Target, glycine cleavage system protein H from Candidatus Bathyarchaeota archaeon: MPTWETISIQKRLLEEVESLVRKGYYLCVSEFVTEAVQNLLEKIWRERKRLLYTRKHAWIENALGKTRVGLSEYAAKRLKTIIDVRTGDTGQIIKQGEPLALLETTSNRLFVLFSPVSGKINRVNERVLEEPYLINEDAYGVGWIVEISPLNFEIEKEQLLKFEDYNNWVNSLQGRLLQR

Starting binder, a nanobody: DVQLVESGGGLVNPGGSLRLSCAASGRTFSTYNMGWFRQAPGKEREFVVAINPDGLIIDAVSLEGRFTISRDNAKNTVYLQINSLRPEDTAVYYCASDVSGFGRSRLVPNDADYWGQGTLVTVSS

A model of the two together, with the target as the first chain:
Amino acid sequence: MPTWETISIQKRLLEEVESLVRKGYYLCVSEFVTEAVQNLLEKIWRERKRLLYTRKHAWIENALGKTRVGLSEYAAKRLKTIIDVRTGDTGQIIKQGEPLALLETTSNRLFVLFSPVSGKINRVNERVLEEPYLINEDAYGVGWIVEISPLNFEIEKEQLLKFEDYNNWVNSLQGRLLQR
Amino acid sequence: DVQLVESGGGLVNPGGSLRLSCAASGRTFSTYNMGWFRQAPGKEREFVVAINPDGLIIDAVSLEGRFTISRDNAKNTVYLQINSLRPEDTAVYYCASDVSGFGRSRLVPNDADYWGQGTLVTVSS
Repeated sequence: MPTWETISIQKRLLEEVESLVRKGYYLCVSEFVTEAVQNLLEKIWRERKRLLYTRKHAWIENALGKTRVGLSEYAAKRLKTIIDVRTGDTGQIIKQGEPLALLETTSNRLFVLFSPVSGKINRVNERVLEEPYLINEDAYGVGWIVEISPLNFEIEKEQLLKFEDYNNWVNSLQGRLLQR
Repeated sequence: DVQLVESGGGLVNPGGSLRLSCAASGRTFSTYNMGWFRQAPGKEREFVVAINPDGLIIDAVSLEGRFTISRDNAKNTVYLQINSLRPEDTAVYYCASDVSGFGRSRLVPNDADYWGQGTLVTVSS
């Protein structure tokens, strides 16, 4: 049997939701809020669970063929605003654990992103080169940095972390526990 | 010629801190890239962090800011502050001058013109 709790919501937002209820789009405010929370939770988990991670904060899509690589949301938040990105070249062969990109931040530092797998760089995300802050805004989506063709993915992926393990490791570094 | 002398290594407990120093002689190094590398037992030497003359820092080792490089041009000295030490930080730490190895296929330094003899940092387990 489901349990219910009360929450506080800004009056302005509540008034907009109540208008939708009065118009018949939803049965009640609770139905709207429940659906909104469920949709947001589903989006958050779907984005993260389709990825594999390194302890040096790289992610790669867990997919066959050409896969995208980027910086984890945790790392993007810790680096603050990213203002420039430098990558390896299209066509370059990179080994697992070698530098893939340099990320310049507002604190006058270059952070090194290491490749999660060995592979060939197929293409670089030109939008991120022009708008580096996209990494901060949407690290797992439009903030991808390179697309790579892995050379040995099935073996190398055994060294990569699923989201839950990556998140637990990150939280243990900061003394926090993340629960699902 | 150029001499680099590291100091400040030692044995520390996990969570402790060390400040490594690298004193340079033979020329003023204020216009060169300076950096730190480390070599753990049984591993290849790896790049840790570097600082160029303009103060730009390249950091390969720690997102959490546990490693802080700085330079004192008046003393011709480079420092590496290591905080929240962990057993995996155990290594011989080398100071390097004229850090190089940049290129189209290499985004971080892997070599230098001058190397110190290294200072051992041991973090107890």

Where does the nanobody sit? Residues are numbered sequentially along each chain. CDR2 of the binder runs beside the target strand that holds R109, L110, F111 and V112, and its backbone pairs with N108 and L110. Nearby, the binder's framework residue L63 fills a mostly greasy patch made by the target's H57, Y74, A75, R78, L79 and F111. CDR3 reaches the other side of the site, where L107 and V108 of the binder meet P99 and its neighbors.

How are the designs judged? Both the structures and the outcomes here are computed estimates based on predicted interfaces; nothing has been measured in a laboratory. Each trial starts from the baseline, the best design so far.

## Trial 1: D59W

What happens if the acid at CDR2 position 59 becomes a large aromatic? In the starting design, D59 forms a salt bridge with the target's R109, lies against it, and pairs through its backbone with L110.

The swap is expected to hurt badly, so the starting design remains the baseline. The model offers no trustworthy placement for W59, so its new contacts can't be read. A likely reason is that tryptophan is bulky and has no negative charge to offer R109.

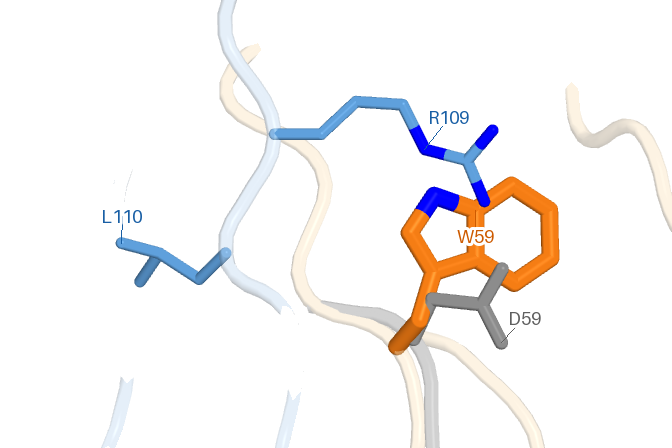
D59W, with the old side chain in gray, the new one in orange and the target's R109 and L110 in blue; the variant is laid onto the earlier design's pose. Dashes in these pictures mark polar contacts in a single prediction; a bond that most other predictions lack is treated as absent in the text.

## Trial 2: G103Y and P109R

Can two quiet CDR3 positions be put to work? Neither G103 nor P109 has a steady contact with the target, and the trial swaps both at once.

Predicted affinity increases greatly, and the pair becomes the new baseline. Y103 now hydrogen-bonds to the target's R86 and rests against R86, L102 and L110, while the binder's R109 settles on P99. The whole pose shifts, and some CDR2 contacts with N108 and the target's R109 disappear. The gain probably owes something to an aromatic side chain where glycine had none, but the two swaps are not separated.

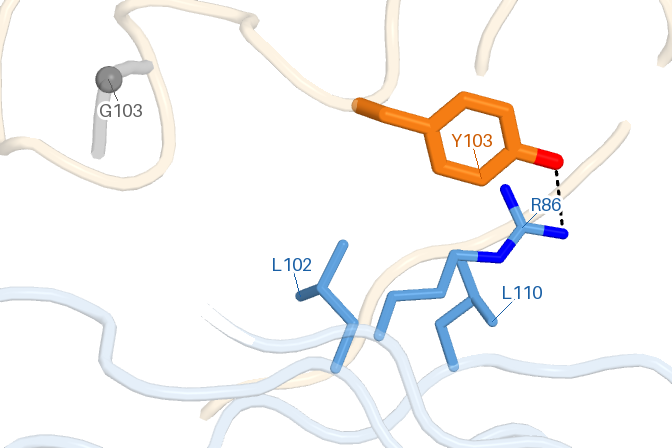
G103Y beside the target's R86, L102 and L110, with the old binder laid onto the new pose.

## Trial 3: V108L

Does a slightly longer greasy side chain matter at CDR3 position 108? V108 lies against the target's P99.

This swap is expected to help, and it joins the baseline. L108 keeps the same partner, P99. Elsewhere, the binder's I58 reaches V112, and its E64 gains a salt bridge with the target's R78. Leucine's extra greasy surface may suit the proline better, though the gains farther away could also contribute.

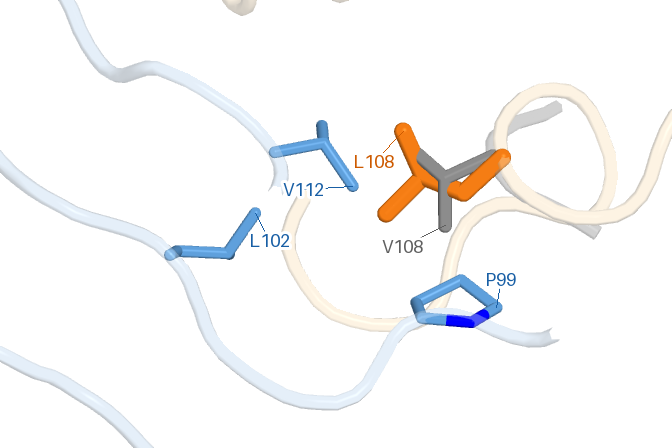
V108L near the target's P99, L102 and V112.

## Trial 4: L56R and G101P

What if CDR2 position 56 trades grease for a positive charge, while a CDR3 glycine becomes proline? L56 leans on the target's L110; G101 has no steady contact.

Predicted affinity increases, and both swaps are carried forward. R56 forms a salt bridge with the target's E104 and also lies against N108. P101 still touches nothing steadily. The new pairing of opposite charges is the likelier source of the gain, but a contribution from P101 can't be ruled out.

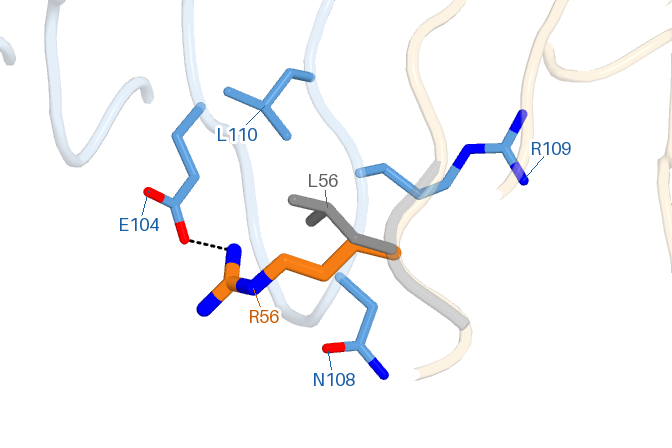
L56R near the target's E104, N108, R109 and L110.

## Trial 5: I57D and L108Y

Would an acid in CDR2 and an aromatic in CDR3 suit the site? I57 pairs through its backbone with the target's N108 and L110, and its side chain covers part of R109. L108 rests on P99.

Together the swaps are expected to hurt badly, and the baseline stays. The predicted pose is too uncertain to show what D57 or Y108 touches. Perhaps a charged side chain is a poor replacement for a greasy one at position 57, yet the trial can't say which swap does the damage.

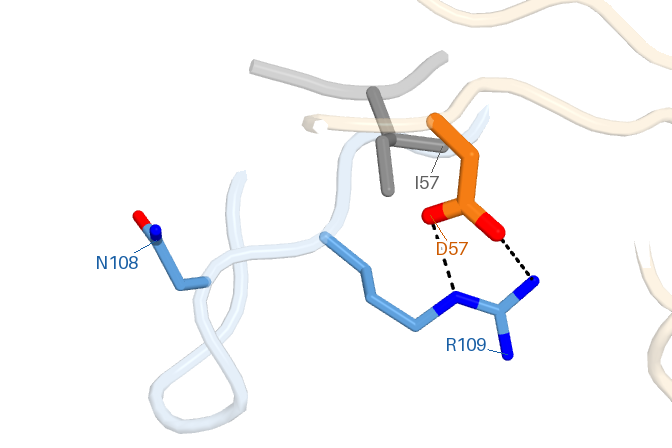
I57D near the target's N108 and R109.

## Trial 6: R56L and Y103G

How does the design fare when positions 56 and 103 return to their starting residues? R56 holds a salt bridge with the target's E104 and lies on N108, while Y103 covers R86, L102 and L110.

Predicted affinity falls steeply, leaving the baseline as it was. L56 touches N108 and L110 but can't pair with E104. G103 keeps only a marginal contact with L102, and the binder's I58 loses L102 as well. Losing both a charge and an aromatic side chain plausibly explains the drop, without showing how much each matters.

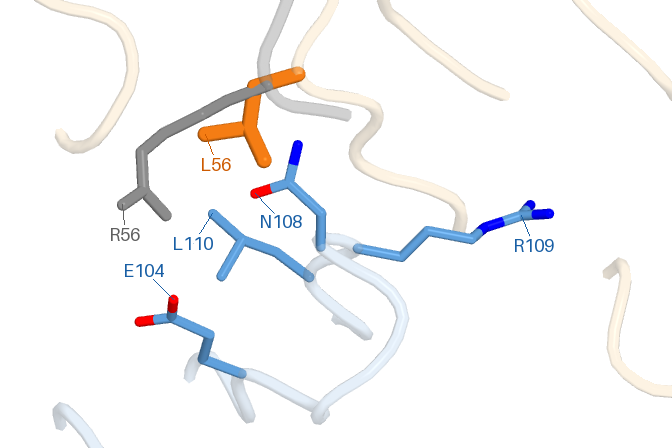
R56L near the target's E104, N108, R109 and L110.

## Trial 7: Y103R and R104S

Can arginine do tyrosine's job at CDR3 position 103? Y103 covers the target's R86, L102 and L110. Its neighbor R104, which has no steady target contact, becomes serine in the same trial.

The pair is expected to hurt, so neither swap is kept. R103 still touches R86 and L102 but loses L110, and S104 finds no steady partner. In the framework, the binder's own R86 gains a hydrogen bond to the backbone of the target's L173, while I57 loses its backbone pairing with N108. The likely problem is repulsion, since R103 places a positive charge close to the target's positive R86.

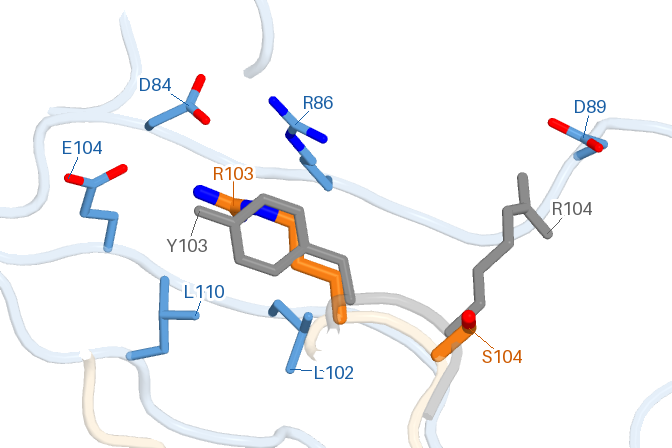
Y103R and R104S, with the target's D84, R86, D89, L102, E104 and L110.

## Trial 8: G55K

Is there anything for a long, positive side chain to grasp from CDR2 position 55? G55 makes only a marginal contact with the target's N108.

Predicted affinity is essentially unchanged, and the baseline stays. K55 finds no steady target contact. The backbone pairing between I57 and N108 is also lost, and the contacts don't explain why that carries no visible cost. The simplest reading is that position 55 has little to lose and, for lysine, little to gain.

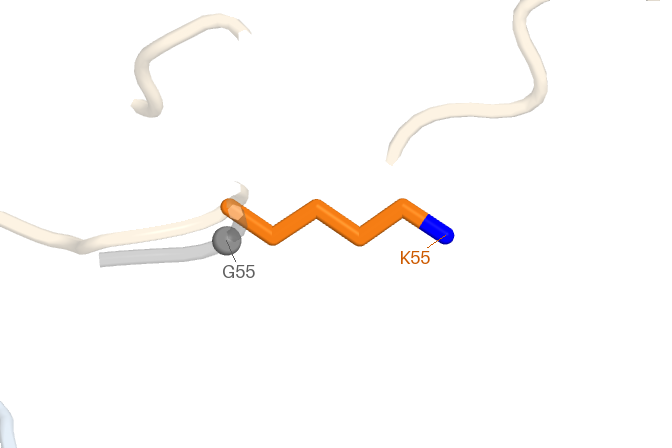
G55K, with no target residue close enough to be drawn.

## Trial 9: G55T and I57Q

What if two neighboring CDR2 positions turn polar? G55 grazes N108, while I57 pairs through its backbone with N108 and L110 and covers part of the target's R109.

The combination is expected to hurt badly, and it is dropped. T55 has no steady contact, and Q57 keeps only faint ones with R109 and L110. Around them the interface rearranges: the binder's F47 meets F114, R56 meets L110 and D59 meets F111, but A60 loses F114 and L63 loses H57 and Y74. A polar side chain may be a poor substitute for isoleucine here, though G55T changes at the same time.

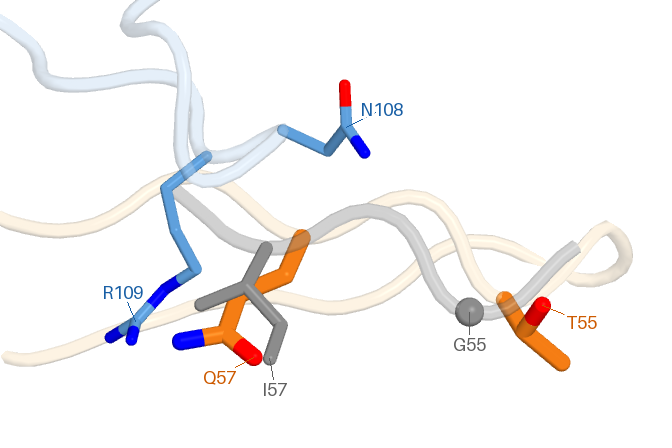
I57Q and G55T near the target's N108 and R109.

## Trial 10: R56N and L108F

Can a shorter polar residue replace R56 while an aromatic replaces L108? R56 pairs with the target's E104 and lies on N108; L108 rests on P99.

Predicted affinity decreases greatly, and the baseline holds. N56 makes no steady contact, whereas F108 still lies against P99. The missing charge pairing with E104 is a reasonable suspect, but the effect of F108 remains mixed in with it.

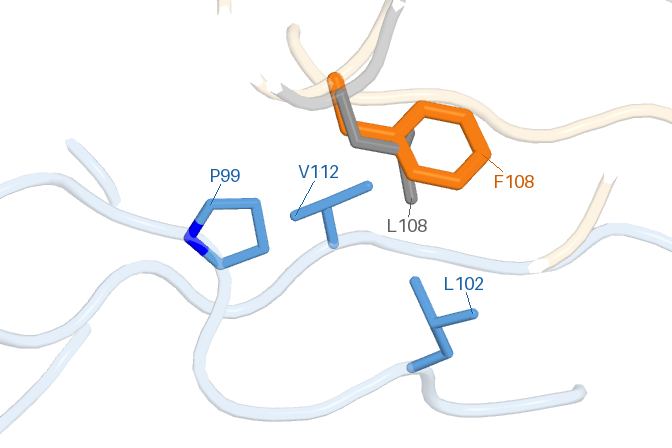
L108F near the target's P99, L102 and V112.

## Trial 11: R56I and D59Q

How much does CDR2 depend on its two charged residues? R56 forms a salt bridge with E104, and D59 forms one with the target's R109 while its backbone pairs with L110 and V112. This trial makes both side chains neutral.

It is expected to hurt badly, so both charges stay in the baseline. No reliable pose emerges, and the contacts of I56 and Q59 remain unknown. Removing two opposite-charge pairings is a plausible cause, with the share of each unresolved.

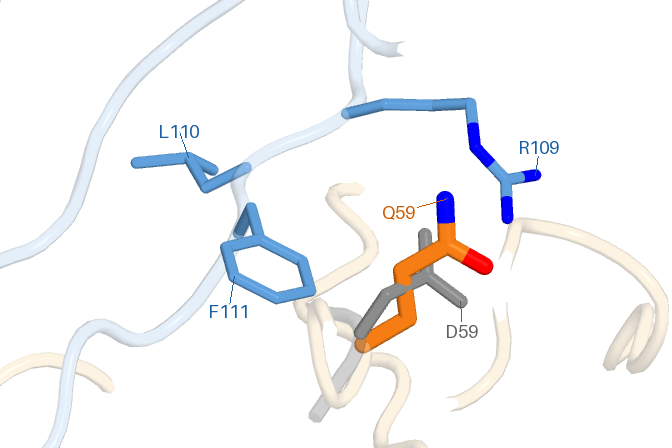
D59Q near the target's R109, L110 and F111, with the variant laid onto the earlier design's pose.

## Trial 12: I58F

Is there room for an aromatic ring at CDR2 position 58? I58 nestles against the target's L102, L110 and V112.

Predicted affinity decreases, and the isoleucine stays. F58 keeps L102 and L110 but loses V112, and the neighboring I57 gives up its backbone pairing with N108. Both side chains are greasy, so size and shape are the likelier trouble.

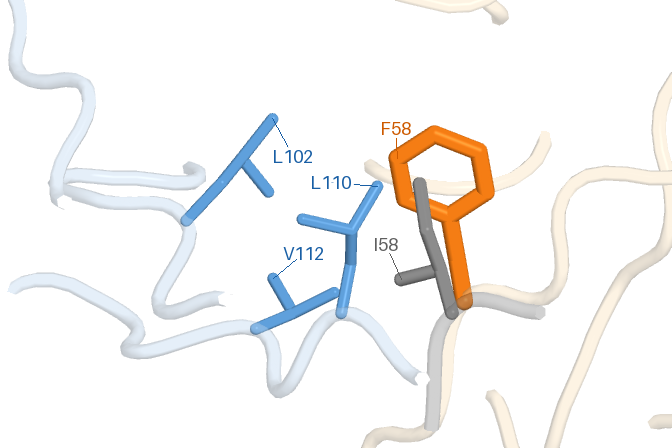
I58F near the target's L102, L110 and V112.

## Trial 13: I57V and Y103R

Does a slightly smaller greasy residue serve at position 57, with arginine again at 103? I57 pairs with N108 and L110 and covers part of the target's R109; Y103 covers R86, L102 and L110.

The two swaps are expected to hurt, and the baseline is unchanged. V57 keeps R109 and the pairing with L110 but loses N108. R103 again sits close to the target's R86 and loses L110. Like charges meeting there remain a likely cost, though I57V may add its own.

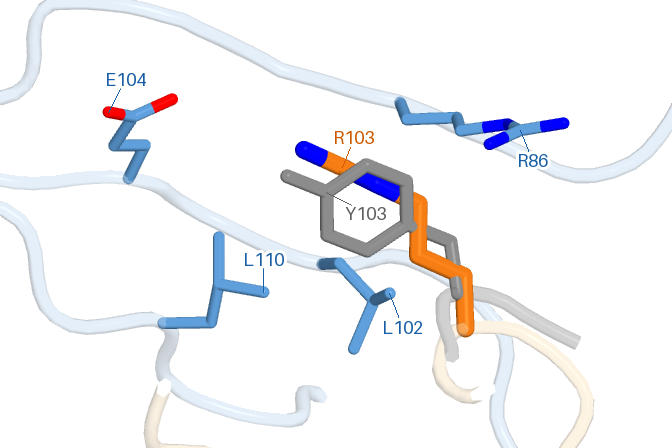
Y103R near the target's R86, L102, E104 and L110.

## Trial 14: R56Q and L108V

Will glutamine, long but uncharged, stand in for R56 while valine returns at 108? R56 holds E104 and touches N108, and L108 lies on P99.

Predicted affinity drops sharply, so the baseline stands. Q56 has no steady target contact. V108 still meets P99, but the binder's I58 loses V112. Glutamine's lack of charge probably contributes, alongside whatever the smaller valine costs.

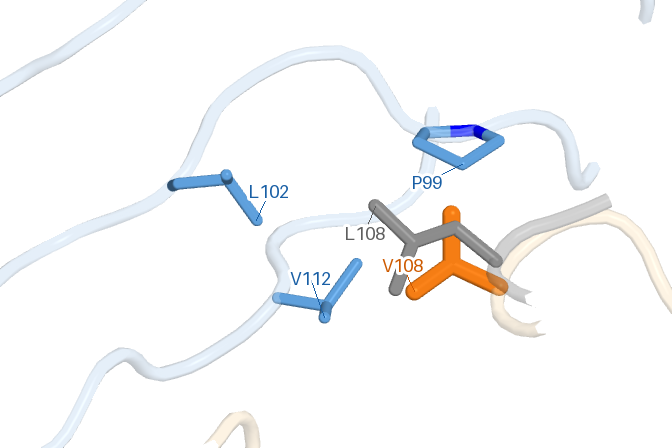
L108V near the target's P99, L102 and V112.

## Trial 15: I57L and D59I

Can CDR2 be made greasier at 57 and 59? I57 pairs with N108 and L110 and lies on the target's R109. D59 forms a salt bridge with that same R109 and pairs through its backbone with L110 and V112.

The pair is expected to hurt badly, and it is not carried forward. L57 loses the N108 pairing. I59 keeps its backbone pairings and touches F111, but it has no charge for R109. New contacts appear from the binder's F102 to L110 and from L108 to L102, while I58 loses L102 and E64 loses R78. The lost charge at 59 is a likely contributor, but not an isolated one.

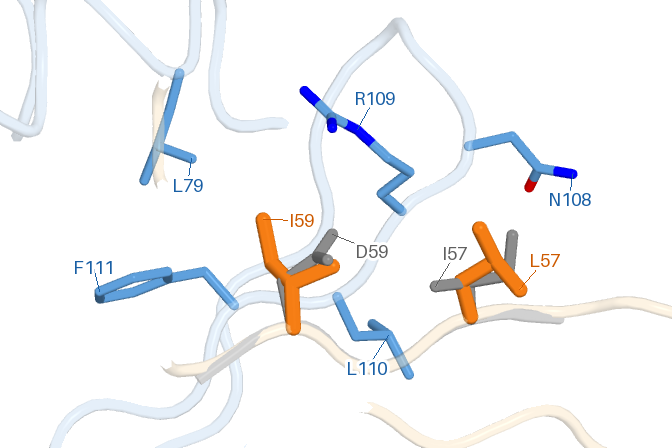
D59I and I57L near the target's L79, N108, R109, L110 and F111.

## Trial 16: R56N

What does asparagine do at position 56 when nothing else changes? R56 forms the salt bridge with the target's E104 and lies against N108.

On its own, the swap is expected to hurt, and arginine stays. N56 makes no steady contact, and I57 loses its backbone pairing with N108. Asparagine is shorter and uncharged, which fits the loss of the pairing with E104.

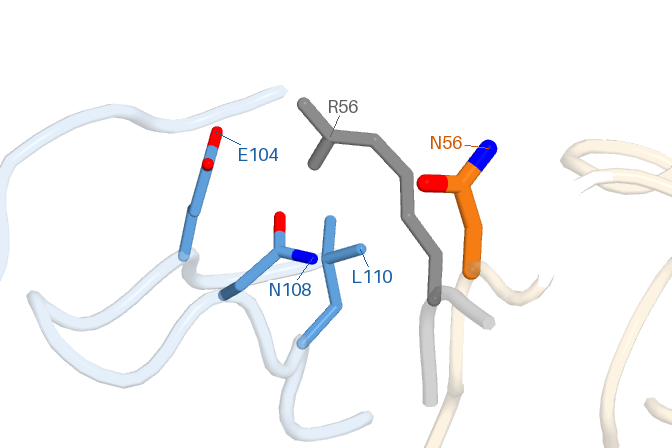
R56N near the target's E104, N108 and L110.

## The final design

Which design stands at the end? It is the baseline set in trial 4, carrying G103Y, P109R, V108L, L56R and G101P. Its predicted affinity is far higher than that of the starting design.

Final design: DVQLVESGGGLVNPGGSLRLSCAASGRTFSTYNMGWFRQAPGKEREFVVAINPDGRIIDAVSLEGRFTISRDNAKNTVYLQINSLRPEDTAVYYCASDVSPFYRSRLLRNDADYWGQGTLVTVSS

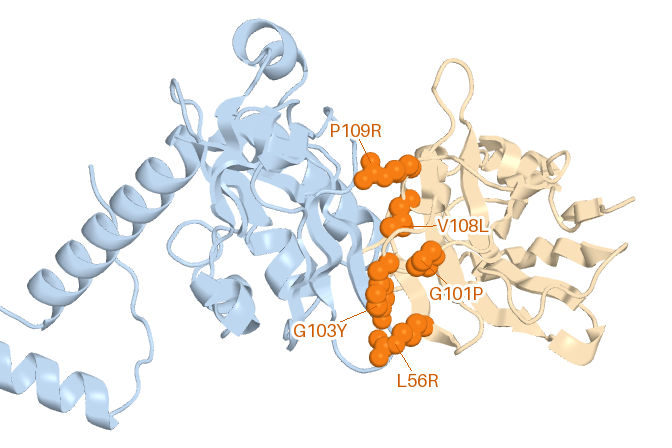
The whole final complex, with the target in pale blue, the binder in pale orange and the side chains that differ from the start as orange spheres.

## What this target wants from a binder

Which CDR2 side chains do the predictions favor? At 59 they favor an acid facing the target's R109: tryptophan alone is expected to hurt badly, and glutamine and isoleucine fare no better in paired trials. At 56 they favor a positive charge facing E104. Asparagine alone is expected to hurt, and every other uncharged replacement loses in company with a second swap.

What about the greasy positions between them? Isoleucine is favored over phenylalanine at 58, against L102, L110 and V112. At 57, isoleucine outlasts aspartate, glutamine, valine and leucine, but always in paired trials, so that preference is less certain. Position 55 appears tolerant of lysine.

What should CDR3 bring? At 103, the predictions favor an aromatic tyrosine over R86, L102 and L110. Glycine and arginine both lose there, though never tested alone, and a positive charge beside R86 looks best avoided. At 108, leucine against P99 is favored over valine; the aromatic replacements fail only in combinations. The binder's R109 ends up touching P99 and forming a salt bridge with E98, but its separate value is untested, as is that of P101.

And the framework? L63 fills the greasy patch around F111, while E64 pairs with R78. Neither is ever swapped, so keeping them is a cautious choice rather than a tested lesson. Overall, the predictions favor matching the target's charges with opposite ones, keeping compact greasy side chains along its strand, and avoiding neutral replacements at 56 and 59.